# Shaping a minibinder against SpoVG

The target is the putative septation protein SpoVG from a Clostridiales bacterium. Its binding site combines hydrophobic side chains on several strands with largely polar neighboring loops and an arginine from a helix.

Target sequence: MVITDVKVRRINSDSKMKAVVSITIDDMFVVHDIKIIDGINGLFVAMPSRKIGDSDYRDIAHPINSETRSYLQEVIFKAYQEQIAADQEAAEQVDVADEAL

The starting binder, a helical miniprotein of 77 residues: SSIYLRIAEIAMNILVKVFPDKASLAFFYYEKIENMEKNGVSKKEVKKTLREILENLAKKYPEIGKKIDELLKILDN

Predicted structure:
Amino acid sequence: MVITDVKVRRINSDSKMKAVVSITIDDMFVVHDIKIIDGINGLFVAMPSRKIGDSDYRDIAHPINSETRSYLQEVIFKAYQEQIAADQEAAEQVDVADEAL
Amino acid sequence: SSIYLRIAEIAMNILVKVFPDKASLAFFYYEKIENMEKNGVSKKEVKKTLREILENLAKKYPEIGKKIDELLKILDN
């Protein structure tokens, strides 16, 4: 299994829920609504889930072993950090242009 | 952040560390406390809701019960 694309859909810098992400697997299958959450010991991933009753959630797509979970998180966090860096660079270029005017 | 939101954050971290597949549930509970405070819900009611969440977690997930019981002690002080 190879993650062949990661799309960072929404970034919320003022929230514990930092981003919403979509992944494409083997250029064949897409999983939407993956969330990046800012935990005490670093970022973690919440897979898309459905509420079952009043007090639980069930993941509708998820890794089934620790190796796959680690791979998925590593790829997603790399794409997230790259998107953050790109957005910061773009914001700095606008700020520089505004100051020059 | 409030003491209640801080306790909710710690509980989320505890749950996710032991049960990574419960990340969505963990964040749901944290977000519930956050939303209650953002909407001006009384501290008494926020504390009550947080206690119920912690008691339910300790009951449903015995593996984290000892750490959750420590949070319950902090909440009651």
């Amino acid at each position: 299994m190879v993650i062949t694309d990661v799309k960072v859909r929404r970034i919320n810098s003022d929230s514990k829920m930092k981003a919403v992400v979509s992944i494409t697997i083997d250029d064949m299958f897409v999983v939407h609504d993956i969330k990046i959450i800012d935990g005490i010991n670093g970022l973690f991933v919440a897979m898309p889930s459905r509420k079952i009753g009043d007090s639980d959630y069930r993941d509708i797509a998820h890794p089934i072993n620790s190796e796959t979970r680690s791979y998925l998180q590593e790829v997603i966090f790399k794409a997230y950090q790259e998107q953050i860096a790109a957005d910061q660079e773009a914001a700095e270029q606008v700020d520089v242009a505004d100051e020059a005017l | 952040s409030s003491i209640y939101l801080r306790i909710a954050e710690i509980a989320m971290n505890i749950l996710v560390k032991v049960f990574p597949d419960k990340a969505s549930l963990a964040f749901f509970y944290y977000e519930k406390i956050e939303n209650m405070e953002k909407n001006g819900v009384s501290k008494k009611e926020v504390k009550k809701t947080l206690r119920e969440i912690l008691e339910n977690l300790a009951k449903k997930y015995p593996e984290i019960g000892k750490k959750i019981d420590e949070l319950l002690k902090i909440l009651d002080n």

All structures and binding effects here are computed, and none has been measured. Each variant mutates the running best, which at first is the starting binder.

## The binder's helices and the loop between the first two

What happens if Phe27 goes to Gln and Phe28 to Arg, side by side in the second helix? The pair is expected to hurt. Phe27 rests against the target's Met17 and Ile37, and Phe28 against its Tyr57. Polar replacements probably cover these surfaces poorly, although the variant cannot be placed reliably enough to show it.

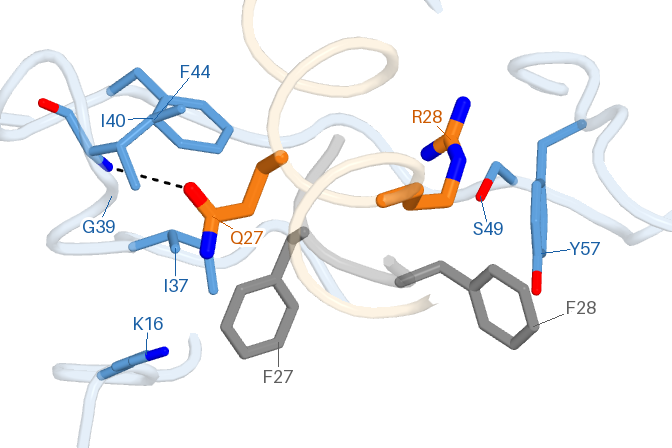
Phe27 to Gln and Phe28 to Arg, with old side chains gray, new ones orange, and target residues, including Ile37 and Tyr57, blue. The close-ups each come from a single predicted structure, whose polar contacts are dashed; a bond that most other predictions lack is treated as absent in the text.

How about Glu9 to Gln in the first helix, with Tyr30 to Phe in the second? This is expected to reduce affinity sharply. Both original residues touch the target's Lys16, and Glu9 also forms a salt bridge with it and contacts the target's Ile40. No convincing bound arrangement emerges, perhaps because glutamine cannot balance the lysine's charge.

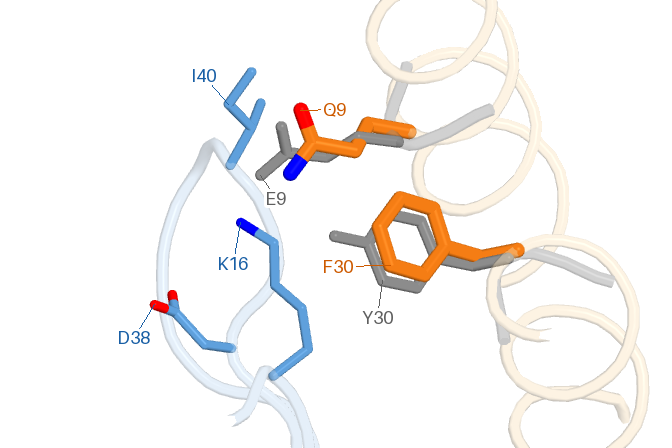
Glu9 to Gln and Tyr30 to Phe beside the target's Lys16, Asp38 and Ile40.

What follows from Pro20 to Trp in the loop and Leu25 to Ile in the second helix? The mutations are expected to reduce affinity. Pro20 lies against the target's Arg69, while Leu25 only grazes its Ser55, Asp56 and Tyr57. The new contacts are uncertain, but proline's rigid ring may help shape the turn between the helices.

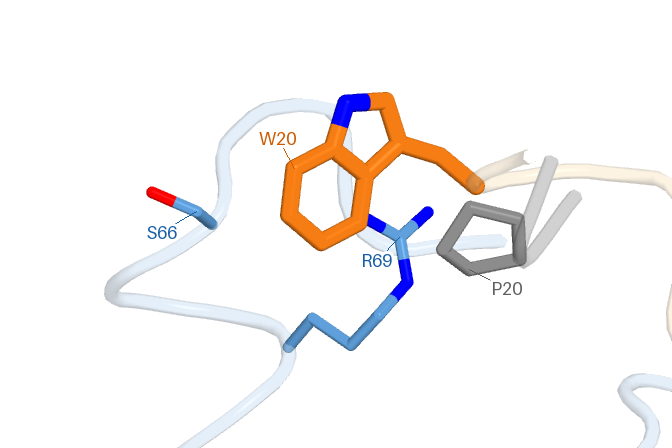
Pro20 to Trp, overlaid on the earlier pose, near the target's Ser66 and Arg69.

Suppose loop residue Lys22 goes to Ile and Phe27 to Leu? That is expected to hurt badly. Isoleucine cannot keep the lysine's salt bridge to the target's Asp56, and leucine offers less surface than phenylalanine to its Met17 and Ile37. With no dependable model of the complex, either change could be responsible.

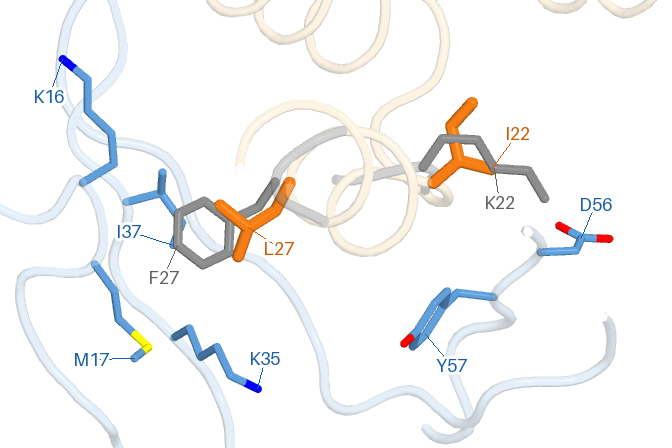
Phe27 to Leu and Lys22 to Ile with the target's Met17, Ile37 and Asp56.

## Around the target's Ser55, Asp56 and Tyr57

What do Tyr29 to Arg in the second helix and Lys60 to Arg in the third do? They are expected to leave affinity about unchanged. Arg29 keeps the hydrogen bond to the backbone of the target's Ser55 and leans on that residue, while Arg60 preserves the salt bridge to its Asp56. Elsewhere, the binder's Lys22 loses its bridge to that aspartate, and its Ser24 loses a hydrogen bond to the target's Ser49. The starting design remains the running best.

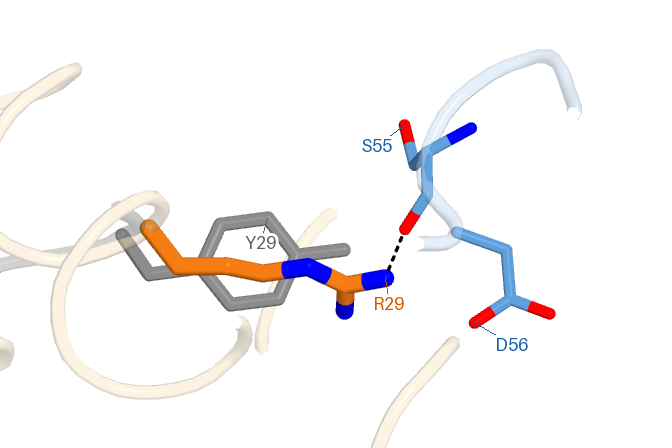
Tyr29 to Arg next to the target's Ser55 and Asp56.

And Tyr29 to Ile, paired with Val16 to Gly in the first helix? This variant is expected to hurt. Tyr29 bonds to the target's Ser55 backbone, and the binder's Val16 sits against the target's Phe44. Where the variant would settle is unclear, but isoleucine has no polar group to offer, and glycine removes a hydrophobic side chain and may loosen the helix.

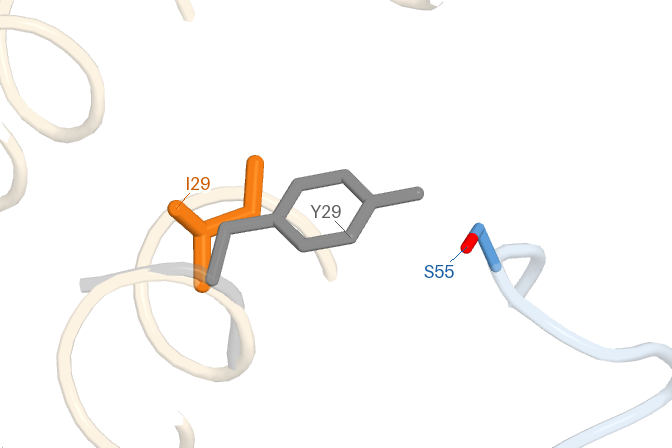
Tyr29 to Ile beside the target's Ser55.

Where do Lys22 to Val and Phe28 to Leu lead? Together they are expected to reduce affinity. They remove the charge that pairs with the target's Asp56 and the ring that meets its Tyr57. Leucine may match that flat tyrosine less well, though no trustworthy placement confirms this.

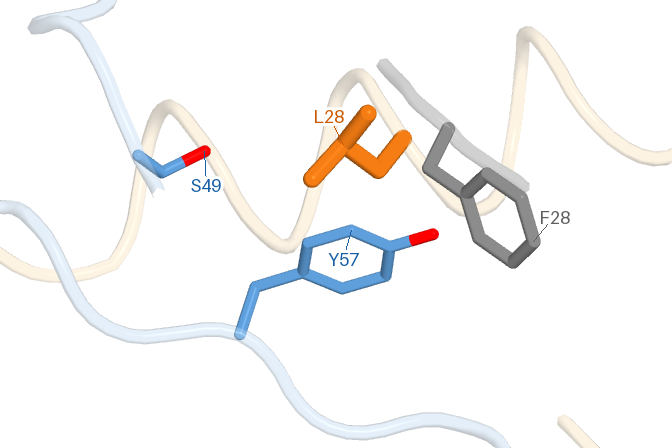
Phe28 to Leu with the target's Ser49 and Tyr57.

## The target's Lys16, hydrophobic strands and Arg69

What if Glu9 goes to Leu alongside Tyr30 to Phe? The combination is expected to hurt greatly. Leucine might suit the target's Ile40, which Glu9 touches, but cannot form a salt bridge with its Lys16. The new contacts are unresolved, and since the glutamine variant also carries Phe30, these two results cannot separate the positions.

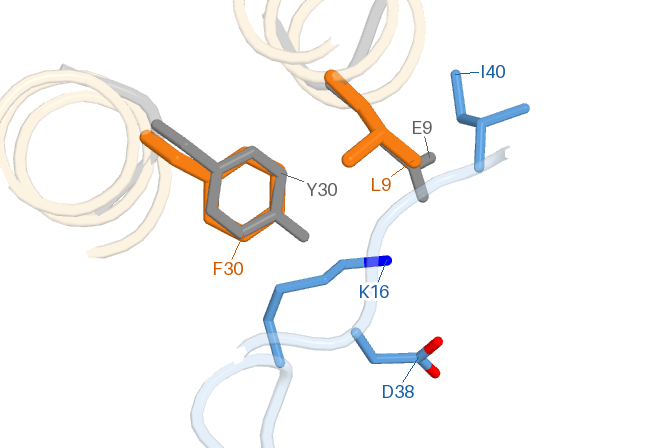
Glu9 to Leu and Tyr30 to Phe, laid onto the earlier pose, by the target's Lys16, Asp38 and Ile40.

How does the second helix take Ala23 to Ile and Phe27 to Met? These mutations are expected to reduce affinity steeply. Ala23 tucks its methyl group against the target's Phe44 and Ala46, where a branched side chain may not fit. Methionine also gives up the ring that meets the target's Met17 and Ile37. The variant finds no well-defined position.

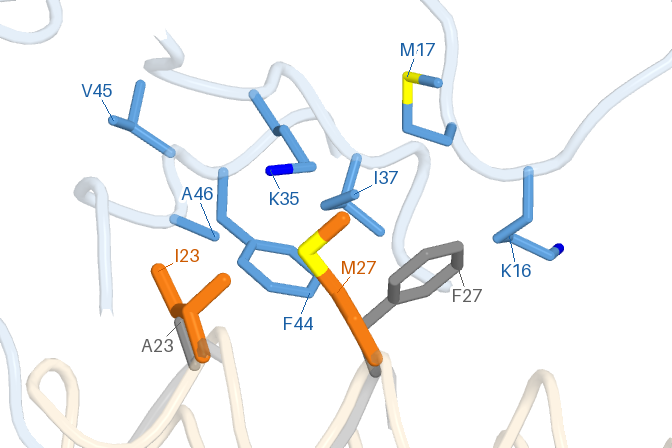
Ala23 to Ile and Phe27 to Met, superimposed on the earlier pose, among the target's Met17, Ile37, Phe44 and Ala46.

What of Pro20 to Gln with Tyr30 to Trp? They are expected to hurt. The proline against the target's Arg69 becomes flexible and polar, and the ring against its Lys16 grows bulkier. Either could disturb the fit, but the modelled complex is too uncertain to say which.

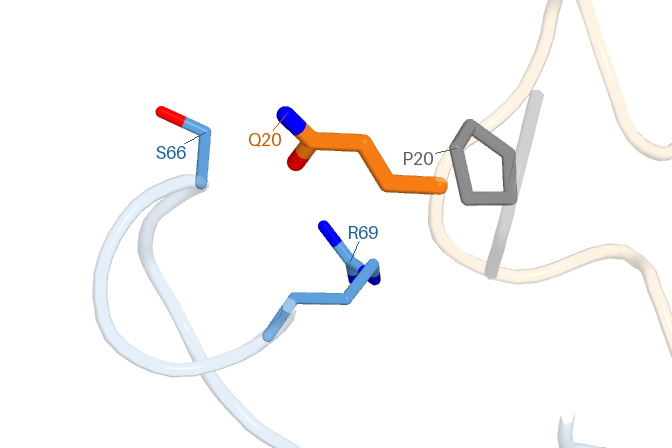
Pro20 to Gln, placed on the earlier pose, near the target's Ser66 and Arg69.

What comes of Ala23 to Ser with Tyr30 to Phe? Little change in affinity is expected, and neither mutation is kept. The binder shifts, and Ser23 trades alanine's hydrophobic contacts for hydrogen bonds to the target's Asp59 and Met47 backbone. Phe30 still touches the target's Lys16 and now reaches its Ile37.

The binder's Glu9 leaves that lysine and bonds to the backbone of the target's Ile40 and Asn41, while the binder's Asn13 loses contact with that isoleucine. Gains and losses plausibly cancel. Because Phe30 is tolerated here, losing Glu9 becomes the likelier cause of the large setbacks in the earlier Phe30 variants.

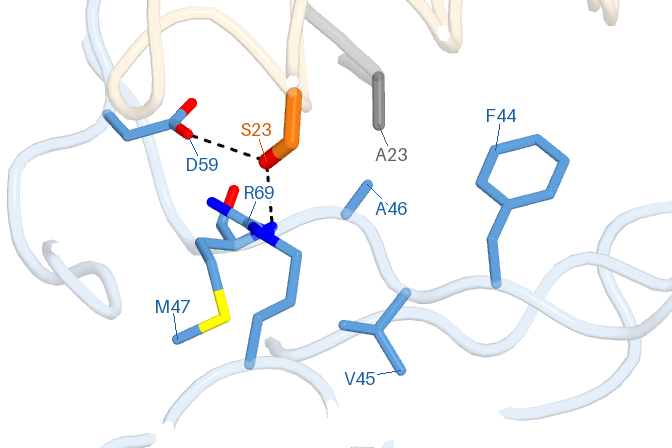
Ala23 to Ser with the target's Phe44, Ala46, Met47 and Asp59.

## The target's Ser49 and the polar residues beyond it

What happens with Phe28 to His and, in the third helix, Asn56 to Lys? The pair is expected to enhance affinity, and this variant becomes the running best. His28 keeps a ring against the target's Tyr57 and adds a hydrogen bond to its Ser49. The binder's Asn56 only brushes the target's Ser55, and Lys56 makes similarly faint contact with its Asp54 and Ser55.

Histidine offers the clearer explanation, though a positive charge near this acidic loop may contribute. The binder's Lys22 loses its salt bridge, which suggests that the bridge is dispensable.

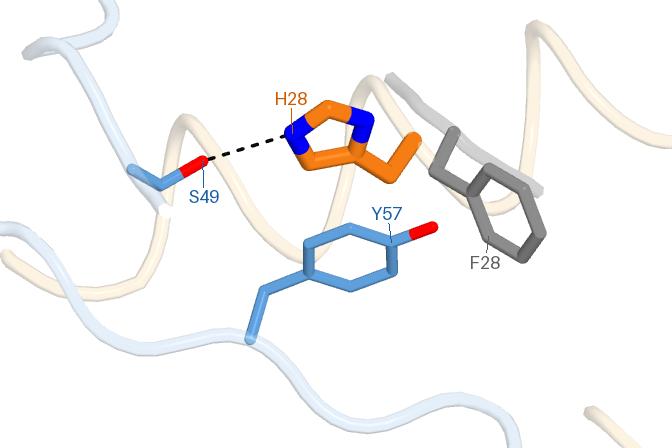
Phe28 to His beside the target's Ser49 and Tyr57.

From there, what do Asp21 to Tyr in the loop and Lys56 to Glu bring? They are expected to hurt severely. Asp21 hardly reaches the target's Asp59, and Tyr21 merely skims its Asp59 and Arg69, while Glu56 gains a hydrogen bond to its Ser55. In the binder, Lys22 regains its salt bridge, His28 switches its hydrogen bond from the target's Ser49 to Tyr57, and Tyr29 stops leaning on the target's Ser55. These exchanges do not explain so large a drop, though Glu56 may be repelled by the acidic loop.

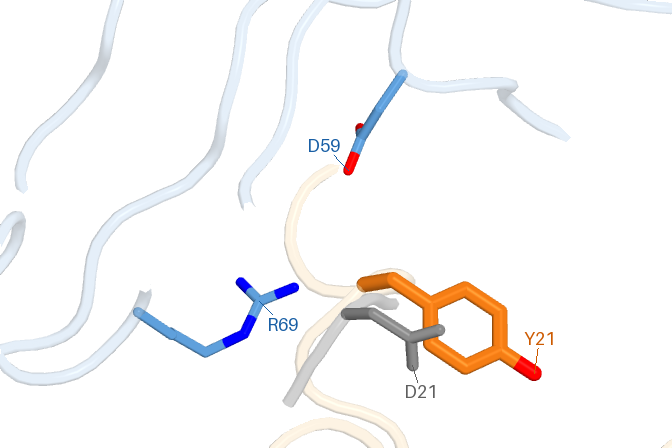
Asp21 to Tyr near the target's Asp59 and Arg69.

## The first helix and its neighbors on the second

How does the first helix respond to Glu9 to Asp and Asn13 to Gly? This is expected to enhance affinity greatly, and both mutations join the running best. The shorter Asp9 keeps the contact and salt bridge with the target's Lys16 but lets go of its Ile40. Asn13 touches the target's Gly39 and Ile40 and bonds to the latter's backbone, whereas Gly13 scarcely meets that loop. Lost contacts alone cannot explain a gain. Smaller residues may let the loop sit more comfortably, but neither mutation is tested alone.

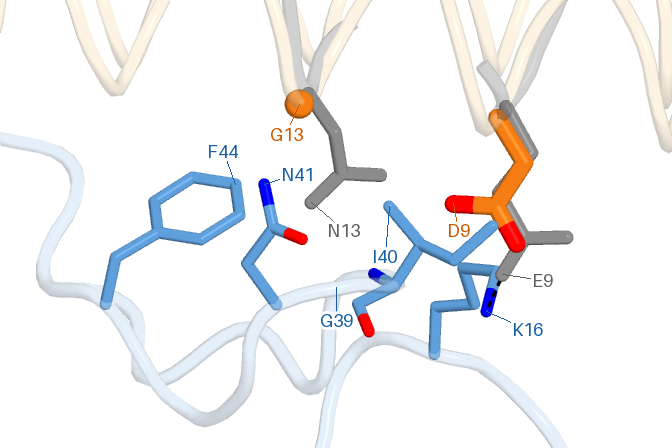
Glu9 to Asp and Asn13 to Gly with the target's Lys16, Gly39, Ile40 and Asn41.

What about Met12 to Trp in the first helix, with Ala23 to Leu? The variant is expected to reduce affinity drastically. Met12 lies against the target's Lys16 and Phe44, and Ala23 against its Phe44 and Ala46. No reliable complex results, possibly because the larger side chains crowd that shared phenylalanine.

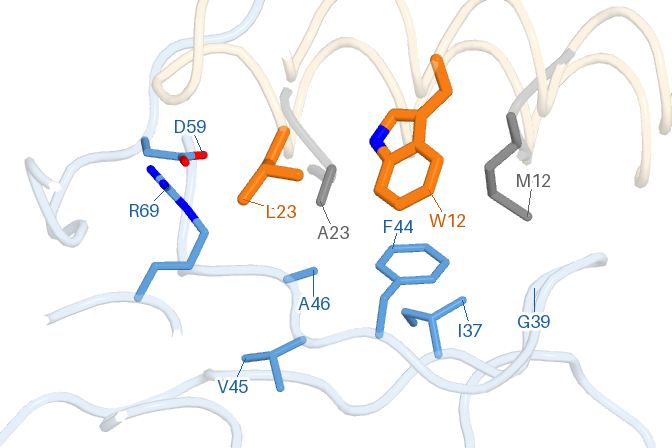
Ala23 to Leu and Met12 to Trp around the target's Ile37, Phe44 and Ala46.

And if Asp9 goes to Ile and Val16 to Met? That is expected to hurt a great deal. Isoleucine forfeits the salt bridge to the target's Lys16, and methionine puts a longer chain where valine meets its Phe44. The binding geometry is left in doubt, but the outcome fits a preference for an acid at binder position 9.

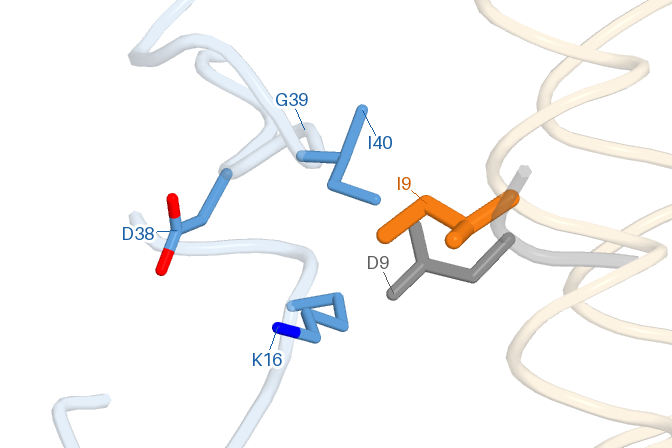
Asp9 to Ile beside the target's Lys16, Asp38, Gly39 and Ile40.

What results from Ala23 to Ser with His28 to Lys? These mutations are expected to reduce affinity, so the running best stands. Ser23 touches the target's Phe44 but loses its Ala46, this time without compensating hydrogen bonds. Lys28 still lies along the target's Tyr57 but lacks the bond to its Ser49. Both losses may matter.

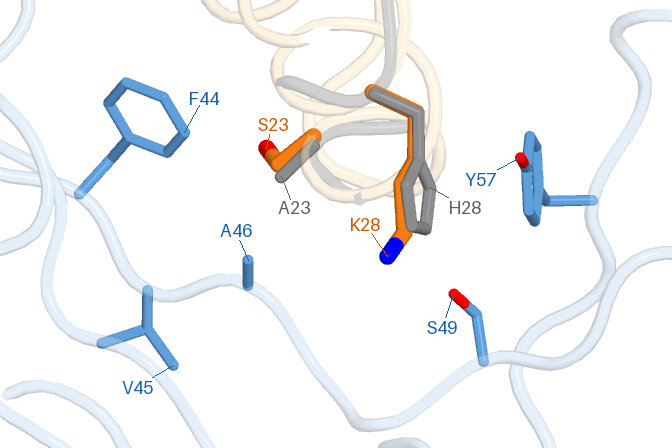
Ala23 to Ser and His28 to Lys with the target's Phe44, Ala46, Ser49 and Tyr57.

## The whole interface

The overall best design carries Glu9 to Asp, Asn13 to Gly, Phe28 to His and Asn56 to Lys. Its interface is modelled with confidence, and it is predicted to bind far better than the starting design.

Final sequence: SSIYLRIADIAMGILVKVFPDKASLAFHYYEKIENMEKNGVSKKEVKKTLREILEKLAKKYPEIGKKIDELLKILDN

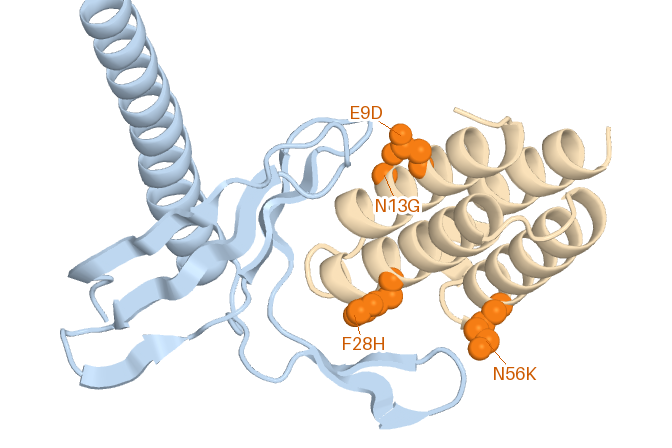
The final complex, with the target pale blue, the binder pale orange, and side chains that differ from the start as orange spheres.

What, then, does SpoVG want from a binder? The predictions favor a closely fitted hydrophobic center, with the binder's Met12, Val16 and small Ala23 around the target's Phe44, and its Phe27 against the target's Met17, Lys35 and Ile37. On one side, they favor a short acid at binder position 9 and Tyr30 facing the target's Lys16, together with glycine at 13. On the other, they favor a ring at 28 that can both touch the target's Tyr57 and hydrogen bond to its Ser49, accompanied by lysine at binder position 56. The binder's Pro20, hydrogen-bonding side chains at 24 and 29, and a positive charge at 60 complete the interface.

Because the mutations come in pairs, lessons about single positions remain inferences. Within that limit, the predictions argue against bulk at binder position 23, an uncharged residue at 9, removal of the rings at 20, 27 or 28, and possibly an acid at 56.